# Residue replacements in a minibinder against a PPOX class probable F420-dependent enzyme

The binder covers a surface of strands, loops and short stretches of helix on a PPOX class probable F420-dependent enzyme from Actinomycetota. Aromatic side chains, prolines and a glycine-rich loop lie there alongside several arginines.

Target sequence: MPEPLSAEVRELLARPNPAVIATVRPDGSPVSVATWYLLDGDRILVNMDEGRRRLEWLRQDPRVSLTALAEGDWYTHVSVQGRVVEWRDDEDLADIDRLSRHYGGGAYPNRERRRVSAWIEVEHVHGWGRVAARG

Starting 92-residue minibinder: SLWQDFLKKHFPTKEVFNLAYEAFQAAANGDFEKMRETLDKLAAKSEKAAFQVLVFLGGDDGDDDEKYEKEEGKEMVEGFDEVDKNIDKIYS

Computed backbone of the complex, before any changes:
């Protein structure tokens, strides 16, 4: 069941924060990596090179956890748990361009490699500091 | 170019640009010890820029980490090479 995002959590997630995404390998072990993300309505968009092993793992087990930390205020952070519910081949690179512009870099410069977008439905939210879930 | 806008925004000073360039060069050459040493220096100057290098390199992605880091390093070096030709003008 998706969990609604409070205004405070939405405001934090709308920023280009440093973030870590955790995914599940076929043997059940967790792997976490630094990532860009974008709050896209009530879902979280991530985008990855087509050749990434993480893409294969997510197709087999769509569960994710993402933690975003407020720049300059580590106590303020949010963790979301959810799953990938939508996939798209980013053939025109429009999705990676949205992420790149959000993080300040303008259009993404590598136009040759294929990329895949995934939208994560948020199931649980845990916030700390200025975005504590308790309200 | 796309590379000029992209790299100047993520690596906004000449010093930060040069450290990121060195890190990607080390990755492209498979010298991961030098890559990490250079990233530590970059982080001391800009944690934000160092984080972006990690995002571009892709982190631990299973058994193929070194392969992806070298490939991404080579691609980034090509972009850095393009910008480096005019570095003094761009970062004046």
């Amino acid at each position: 069941m998706p969990e609604p995002l409070s205004a405070e959590v939405r405001e934090l997630l709308a920023r280009p924060n440093p973030a870590v995404i955790a995914t599940v390998r076929p043997d059940g072990s967790p792997v976490s990596v630094a990532t860009w993300y974008l709050l896209d309505g009530d879902r979280i968009l991530v985008n990855m090179d087509e050749g990434r092993r993480r893409l294969e793992w997510l197709r087999q087990d769509p569960r994710v956890s993402l933690t975003a930390l407020a720049e300059g205020d580590w106590y303020t952070h949010v963790s979301v748990q959810g799953r990938v519910v939508e996939w798209r081949d980013d053939e025109d690179l429009a999705d990676i361009d949205r992420l790149s512009r959000h993080y300040g870099g303008g259009a993404y410069p590598n136009r040759e490699r294929r990329r895949v977008s995934a939208w994560i439905e948020v199931e649980h939210v845990h916030g700390w500091g200025r975005v504590a879930a308790r309200g | 170019s796309l590379w000029q806008d992209f790299l100047k925004k993520h690596f906004p000073t000449k010093e930060v640009f040069n450290l990121a360039y060195e890190a990607f060069q080390a990755a492209a050459n498979g010298d991961f010890e030098k890559m990490r040493e250079t990233l530590d220096k970059l982080a001391a100057k800009s944690e934000k820029a160092a984080f972006q290098v990690l995002v571009f390199l892709g982190g631990d992605d299973g058994d193929d980490d070194e392969k992806y880091e070298k490939e991404e390093g080579k691609e980034m070096v090509e972009g850095f090479d393009e910008v480096d030709k005019n570095i003094d003008k761009i970062y004046s």

All structures are computed rather than measured, so every effect on binding should be read as a prediction. Each variant is made from and compared with the current lead, initially the starting design.

## Histidine 10 to leucine and tyrosine 68 to glutamine

In the binder, His10 of helix 1 rests on target Gly105, and Tyr68 of helix 5 on target Arg52. The variant ranks better and becomes the current lead. Leu10 adds a contact with target Trp36, while Gln68 only grazes Arg52. Nonpolar packing on the indole may explain the gain, although neither replacement is tested alone.

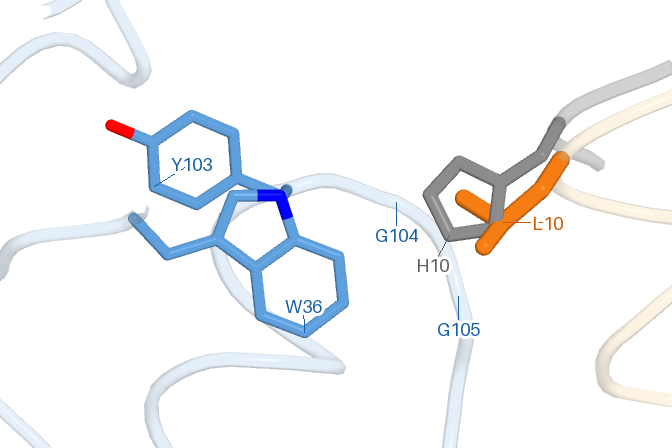
Histidine 10 to leucine near target Trp36 and Gly105, with the old side chain gray, the new one orange and target residues blue. Here and below, any dashes link polar atoms that lie close in one sampled model; the text follows the consensus of the predictions, so the two can differ.

## Tryptophan 3 to histidine, valine 55 to leucine and glutamate 71 to lysine

Binder Trp3 lies on target Pro109, Val55 of helix 4 covers target Ala34, Thr35 and Trp36, and binder Glu71 brushes target Arg113. The combination is predicted to be very harmful. His3 and Leu55 keep the same partners, but Lys71 puts a positive charge beside Arg113. Repulsion may contribute, as may crowding by the larger leucine.

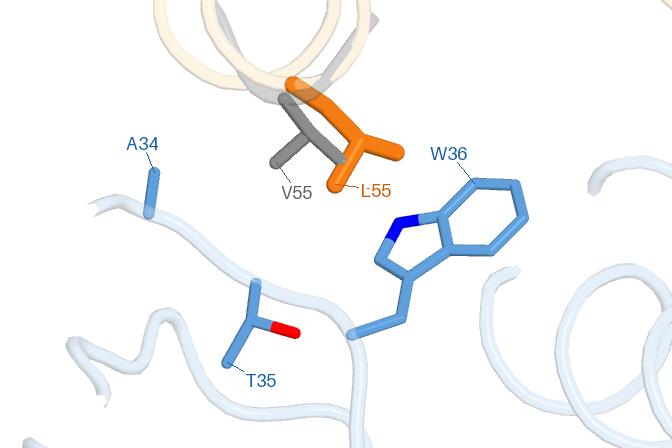
Valine 55 to leucine beside target Ala34, Thr35 and Trp36.

## Leucine 2 to tyrosine and phenylalanine 51 to glycine

Binder Leu2 contacts target Pro109 and Arg111, while Phe51 of helix 4 sits against target Pro18 and Ala34. This pair ranks worse. Tyr2 extends to target Ala107, but Gly51 makes no lasting contact. Losing the phenyl ring probably outweighs anything the tyrosine adds.

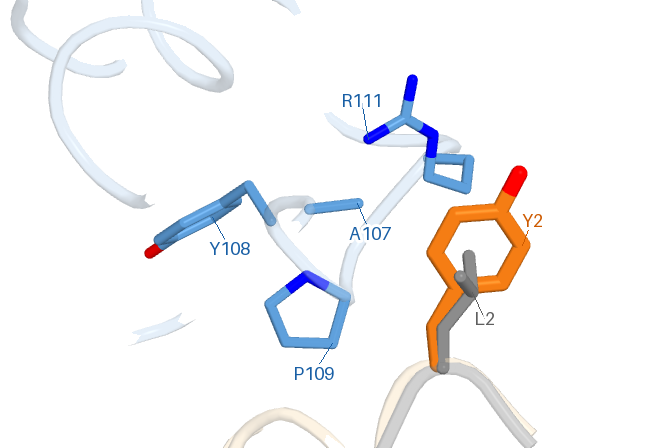
Leucine 2 to tyrosine with target Ala107, Pro109 and Arg111.

## Leucine 10 to tyrosine, aspartate 61 to glutamine and glutamine 68 to arginine

Binder Leu10 meets target Trp36 and Gly105. Asp61, in a binder loop, forms a salt bridge with target Arg53 and touches Trp57, and binder Gln68 skims target Arg52. The result is computed to be strongly unfavorable.

Tyr10 gains hydrogen bonds to target Ser100 and Gly105, and Gln61 to target Arg25 and Ser32, but the Arg53 bridge disappears. Arg68 pairs with target Asp49 while approaching the like-charged Arg52 and Arg113. Poorer charge matching may cost more than the new bonds return.

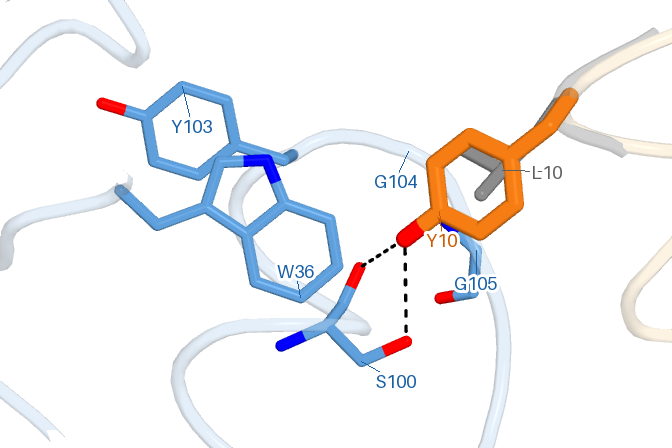
Leucine 10 to tyrosine among target Trp36, Ser100, Tyr103 and Gly105.

## Phenylalanine 6 to tyrosine and glutamate 72 to methionine

Phe6 of binder helix 1 nestles among target Trp36, Gly105, Tyr108 and Pro109. Glu72 of helix 5 forms a salt bridge with target Arg113, though close to the acidic Asp49. The variant ranks far worse. Tyr6 loses Trp36, and neutral Met72 cannot keep the bridge, so either loss could be responsible.

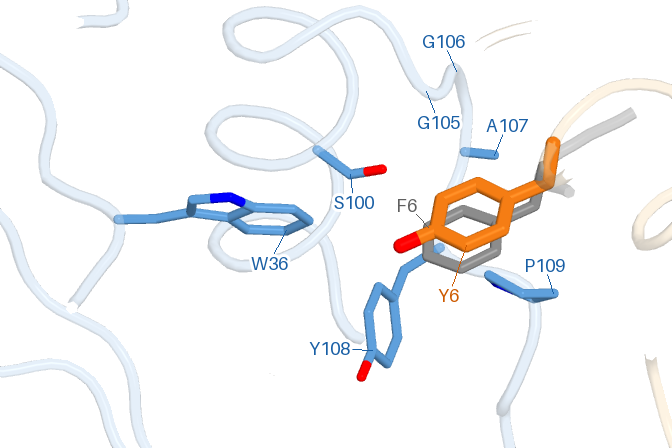
Phenylalanine 6 to tyrosine near target Trp36, Tyr108 and Pro109.

## Phenylalanine 6 to tyrosine and phenylalanine 51 to aspartate

Binder Phe6 lies between target Trp36 and the glycine-rich loop, and binder Phe51 covers target Pro18 and Ala34. Replacing both is predicted to be severely harmful. The binder cannot be placed reliably, so its contacts are unknown. Adding a hydroxyl and a charge at largely nonpolar sites is a plausible cause.

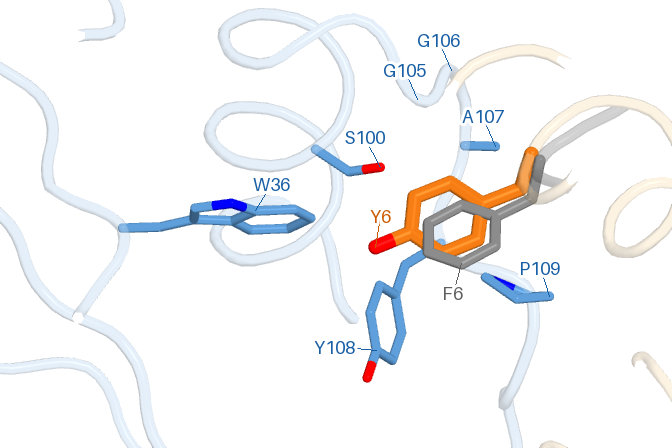
Phenylalanine 6 to tyrosine, with the variant laid onto the earlier design's pose, near target Trp36 and Tyr108.

## Phenylalanine 6 to tyrosine and glutamate 75 to threonine

Binder Phe6 adjoins target Trp36, while Glu75 of helix 5 hydrogen-bonds to target Asn110 and pairs with Arg113. The outcome is computed to be highly unfavorable. Tyr6 touches target Gly106 but again loses Trp36, and Thr75 retains only packing against Asn110. Every Tyr6 variant fares badly, suggesting that the hydroxyl fits poorly, though each carries another replacement.

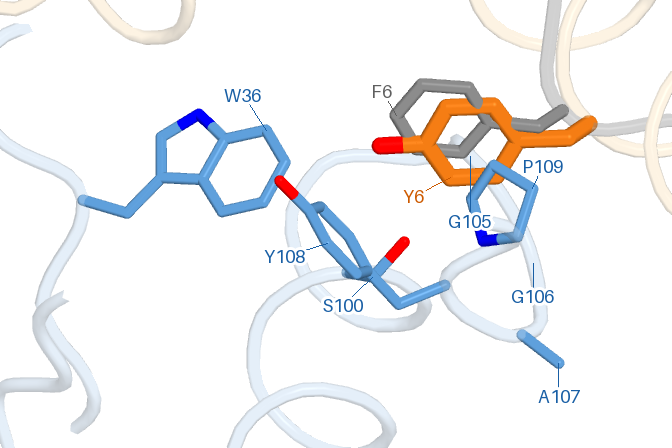
Phenylalanine 6 to tyrosine beside target Trp36, Gly106 and Pro109.

## Tryptophan 3 to methionine, leucine 10 to threonine and glutamine 68 to aspartate

Binder Trp3 contacts target Pro109, Leu10 spans target Trp36 and Gly105, and Gln68 lightly touches target Arg52. Together the replacements rank much worse. Met3 and Asp68 preserve their contacts, whereas Thr10 leaves Trp36 and scarcely reaches Gly105. Threonine may be too short and polar for this site.

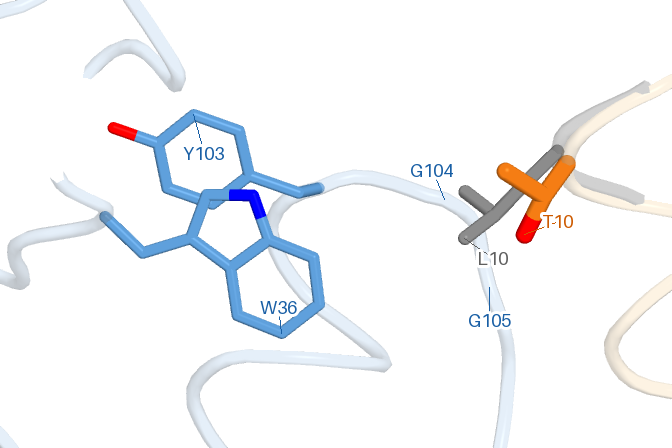
Leucine 10 to threonine with target Trp36 and Gly105.

## Valine 55 to alanine and glycine 58 to methionine

Binder Val55 covers target Ala34 through Trp36, and the backbone of Gly58, in the following loop, hydrogen-bonds to target Arg52. The pair is predicted to be harmful. Met58 keeps that bond and adds target Val33, but Ala55 makes only glancing contacts. Alanine probably leaves a gap that valine fills.

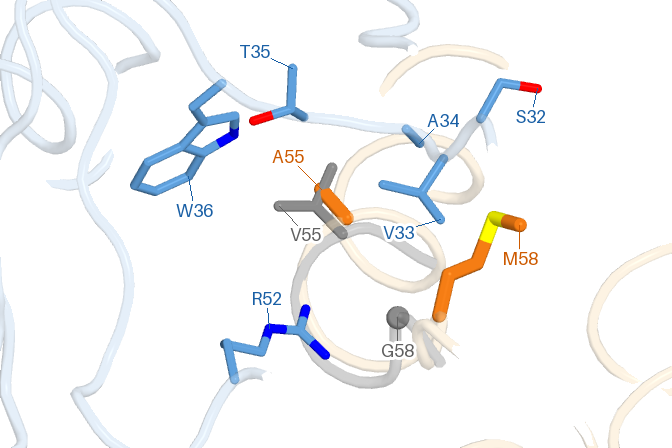
Valine 55 to alanine and glycine 58 to methionine near target Val33, Ala34, Trp36 and Arg52.

## Lysine 48 to arginine and phenylalanine 56 to leucine

On binder helix 4, Lys48 just reaches target Glu71, while Phe56 leans on target Trp36 and bonds through its backbone to Arg52. This variant is computed to be favorable and becomes the current lead.

Arg48 forms a salt bridge with target Glu71 and hydrogen-bonds to the target backbone at Pro16 and Tyr103. Leu56 makes little contact, but binder Phe51 and Gln52 now also engage Tyr103. The guanidinium group's ability to bond in several directions is a likely contributor, though its share is not isolated.

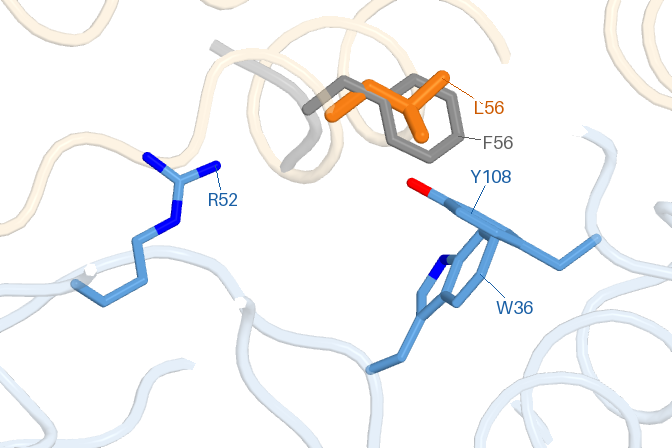
Phenylalanine 56 to leucine among target Trp36, Arg52 and Tyr108.

## Aspartate 5 to leucine and lysine 9 to leucine

On binder helix 1, Asp5 skirts target Gly105 through Ala107, and Lys9 rests on Gly105. The variant ranks worse. Leu9 keeps that contact and Leu5 remains marginal, so the contacts offer no clear explanation.

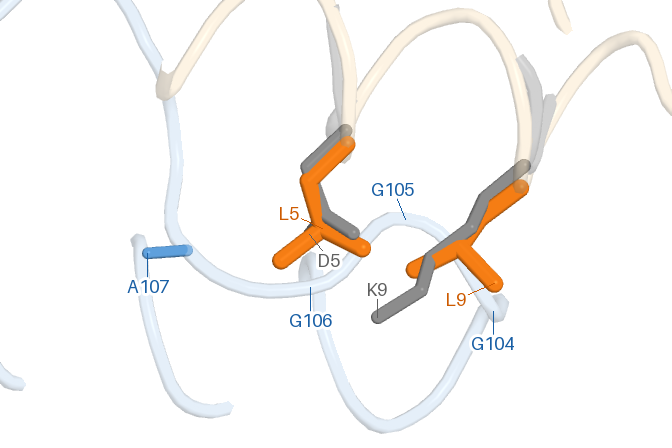
Lysine 9 to leucine and aspartate 5 to leucine along target Gly104 through Ala107.

## Leucine 39 to isoleucine, glycine 59 to valine and glutamate 75 to aspartate

Leu39 of binder helix 3 has no stable target contact, loop residue Gly59 grazes target Val33, and Glu75 bonds to target Asn110 and Arg113. The set is predicted to be helpful, and all three replacements carry forward.

Asp75 keeps both polar interactions with a shorter side chain, Val59 brushes target Ser32 through Ala34, and Ile39 stays off the interface. The backbone of binder Leu57 gains a hydrogen bond to target Arg52. Reduced flexibility might help, but no single cause stands out.

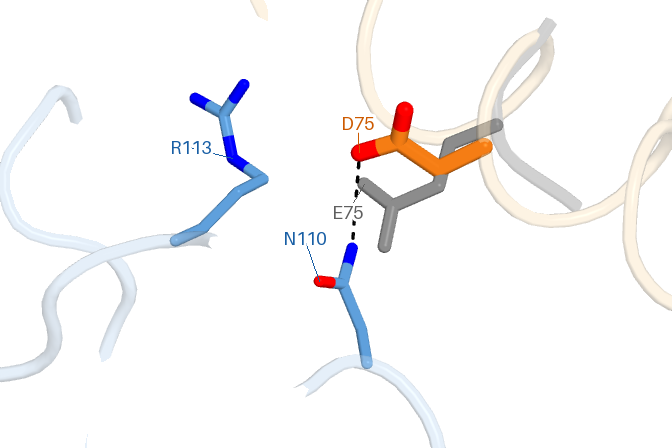
Glutamate 75 to aspartate beside target Asn110 and Arg113.

## Leucine 57 to valine, glutamine 68 to isoleucine and glutamate 72 to leucine

Binder Leu57 bonds through its backbone to target Arg52. Gln68 now hydrogen-bonds to target Asp49 and lies against Gly51 and Arg52, while binder Glu72 pairs with target Arg113. The change is predicted to be harmless but brings no clear gain, and the current lead stays.

Val57 retains the backbone bond, Ile68 touches Gly51, and Leu72 lies along Arg113. Removing a negative charge near Asp49 may offset the lost polar bonds.

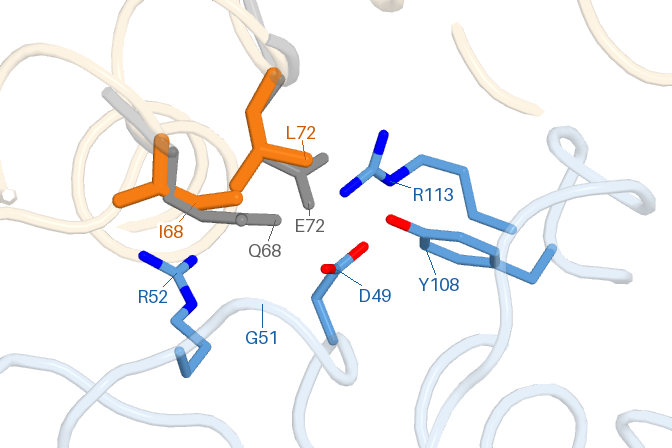
Glutamine 68 to isoleucine and glutamate 72 to leucine near target Asp49, Gly51 and Arg113.

## Leucine 2 to threonine and aspartate 61 to lysine

Binder Leu2 touches target Pro109 and Arg111, and binder Asp61 now hydrogen-bonds to the backbone of target Ser32. These replacements are computed to be unfavorable. Thr2 loses Arg111, while Lys61 gives up Ser32 and sits near target Arg25. Reduced packing and charge repulsion may both count.

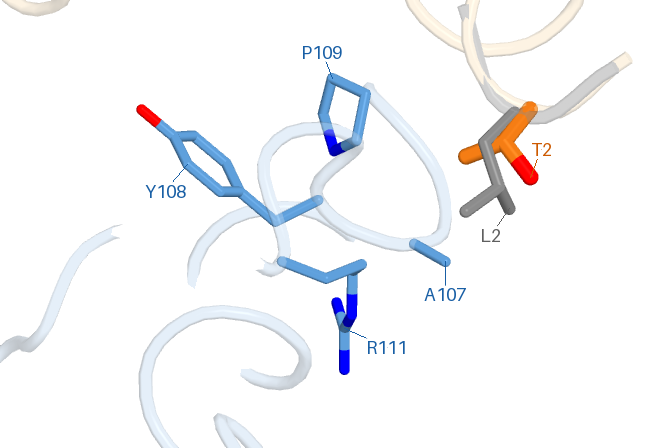
Leucine 2 to threonine with target Pro109 and Arg111.

## Phenylalanine 51 to leucine and leucine 57 to phenylalanine

Binder Phe51 now contacts target Pro18, Ala34, Trp36 and Tyr103, and binder Leu57 makes its backbone bond to target Arg52. The exchange ranks far worse. Leu51 retains only Pro18, and Phe57 loses the bond. As with glycine and aspartate, the result suggests that position 51 needs a broad ring.

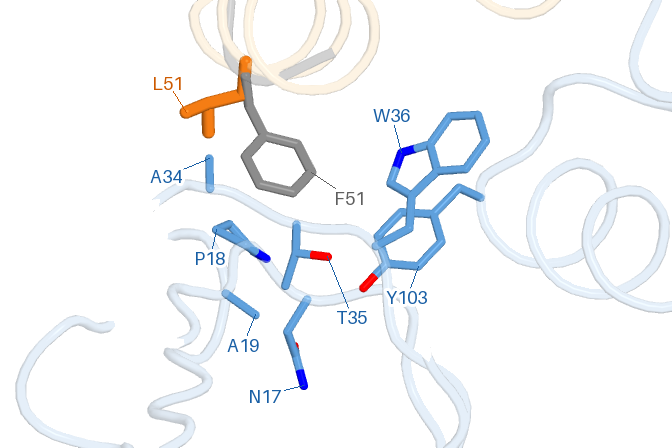
Phenylalanine 51 to leucine among target Pro18, Ala34, Trp36 and Tyr103.

## Phenylalanine 6 to glutamate and aspartate 61 to tyrosine

Binder Phe6 fills the space beside target Trp36 and Tyr108, while binder Asp61 holds target Ser32. The pair is predicted to be very harmful. Glu6 hydrogen-bonds to target Ser100 and Gly106 but keeps only Pro109 as a packing partner, and Tyr61 hardly reaches Ser32. The new bonds apparently cannot repay the lost ring packing and loop bonds.

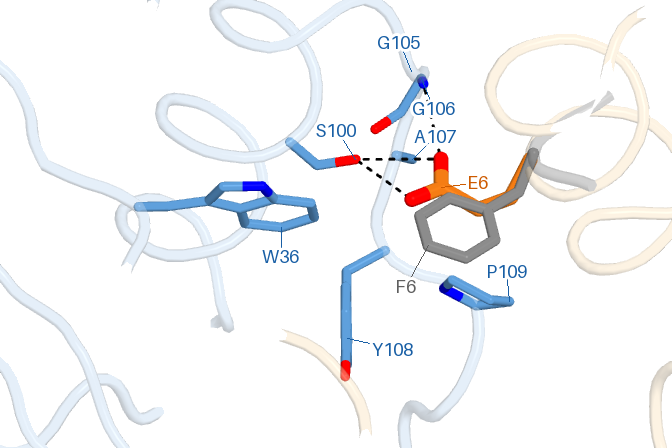
Phenylalanine 6 to glutamate near target Trp36, Ser100, Gly106 and Pro109.

## Glutamine 52 to histidine and aspartate 75 to glutamate

Gln52 of binder helix 4 lies against target Trp36 and hydrogen-bonds to both it and the Tyr103 backbone. Binder Asp75 engages target Asn110 and Arg113. This variant ranks worse.

His52 keeps the Trp36 bond but merely touches Tyr103, and binder Arg48 loses its bond to target Pro16. Glu75 preserves its polar partners. The missing backbone bonds may matter, although the longer acid could also contribute.

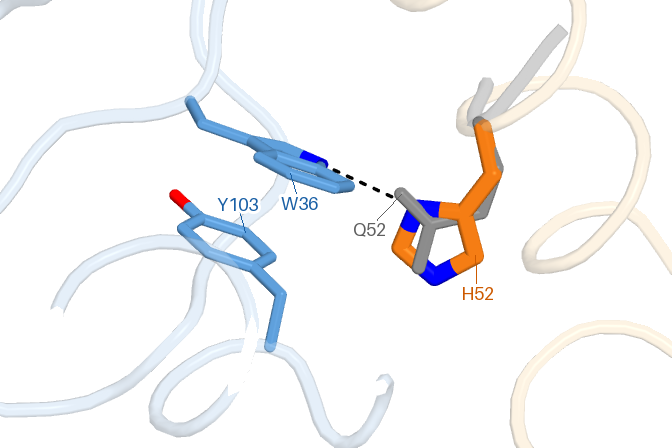
Glutamine 52 to histidine beside target Trp36 and Tyr103.

## Leucine 2 to isoleucine, glutamine 68 to methionine and glutamate 72 to proline

Binder Leu2 meets target Pro109 and Arg111, while binder Gln68 and Glu72 bond to target Asp49 and Arg113, respectively. The combination is computed to be unfavorable. Ile2 trades Arg111 for target Ala107, Met68 and Pro72 make no persistent contact, and binder Asp75 loses its salt bridge. Proline may distort helix 5 and loosen this edge.

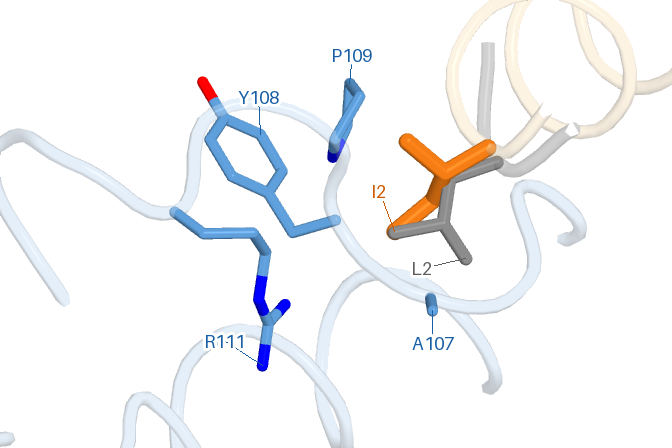
Leucine 2 to isoleucine with target Ala107, Pro109 and Arg111.

## Aspartate 64 to tyrosine and glutamate 66 to lysine

Asp64 in the binder loop forms a salt bridge with target Arg25 and touches Trp57, whereas Glu66 of helix 5 has no regular target partner. The variant ranks better and becomes the current lead.

Tyr64 lies against target Arg25, Val31 and Trp57, and its backbone hydrogen-bonds to Arg53. Lys66 stays clear of the target. The ring's wider packing plausibly outweighs the lost bridge, though an indirect effect of Lys66 remains possible.

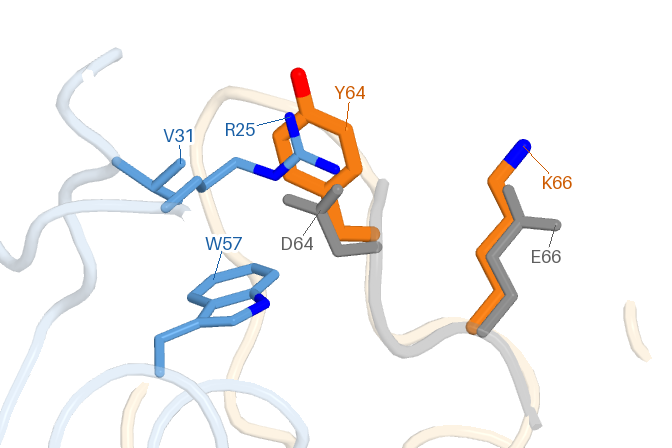
Aspartate 64 to tyrosine and glutamate 66 to lysine, shown with target Arg25, Val31 and Trp57.

## The resulting design and what the predictions favor

This last variant is the best overall and ranks far better than the start, with a confidently predicted interface. It carries the new residues Leu10, Ile39, Arg48, Leu56, Val59, Tyr64, Lys66, Gln68 and Asp75.

Final sequence: SLWQDFLKKLFPTKEVFNLAYEAFQAAANGDFEKMRETIDKLAAKSERAAFQVLVLLGVDDGDYDKKQEKEEGKDMVEGFDEVDKNIDKIYS

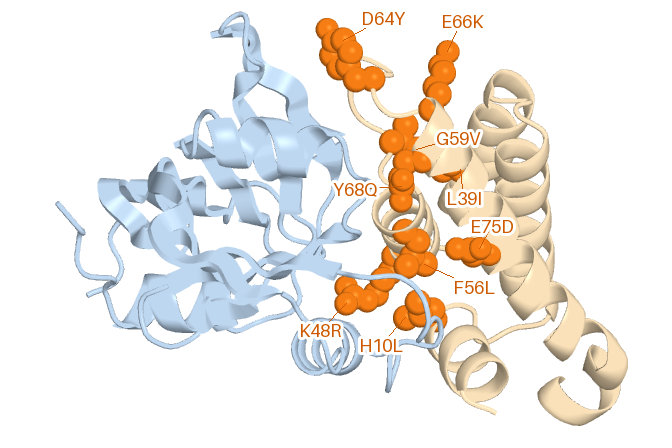
The final complex, with the target pale blue, the binder pale orange and side chains that differ from the start as orange spheres.

The predictions favor a closely fitted nonpolar core around target Trp36, although grouped replacements make each positional preference an inference. On the binder, this means phenylalanine at 6 and 51, valine at 55, and leucine at 10 and 56, with Leu2 and Trp3 covering target Pro109. Beside this core, binder Arg48 and Gln52 supply hydrogen bonds to the target backbone.

At the edges, the favored binder offers Asp61 to target Ser32, an aromatic ring at 64 to target Arg25 and Trp57, and acidic helix 5 residues to target Arg52, Asn110 and Arg113. Binder positions 68 and 72 can also accept branched nonpolar side chains. The predictions argue against polar groups at binder position 6, smaller residues at 51, a change of size at 55, proline in helix 5, and positive charges beside the target's arginines.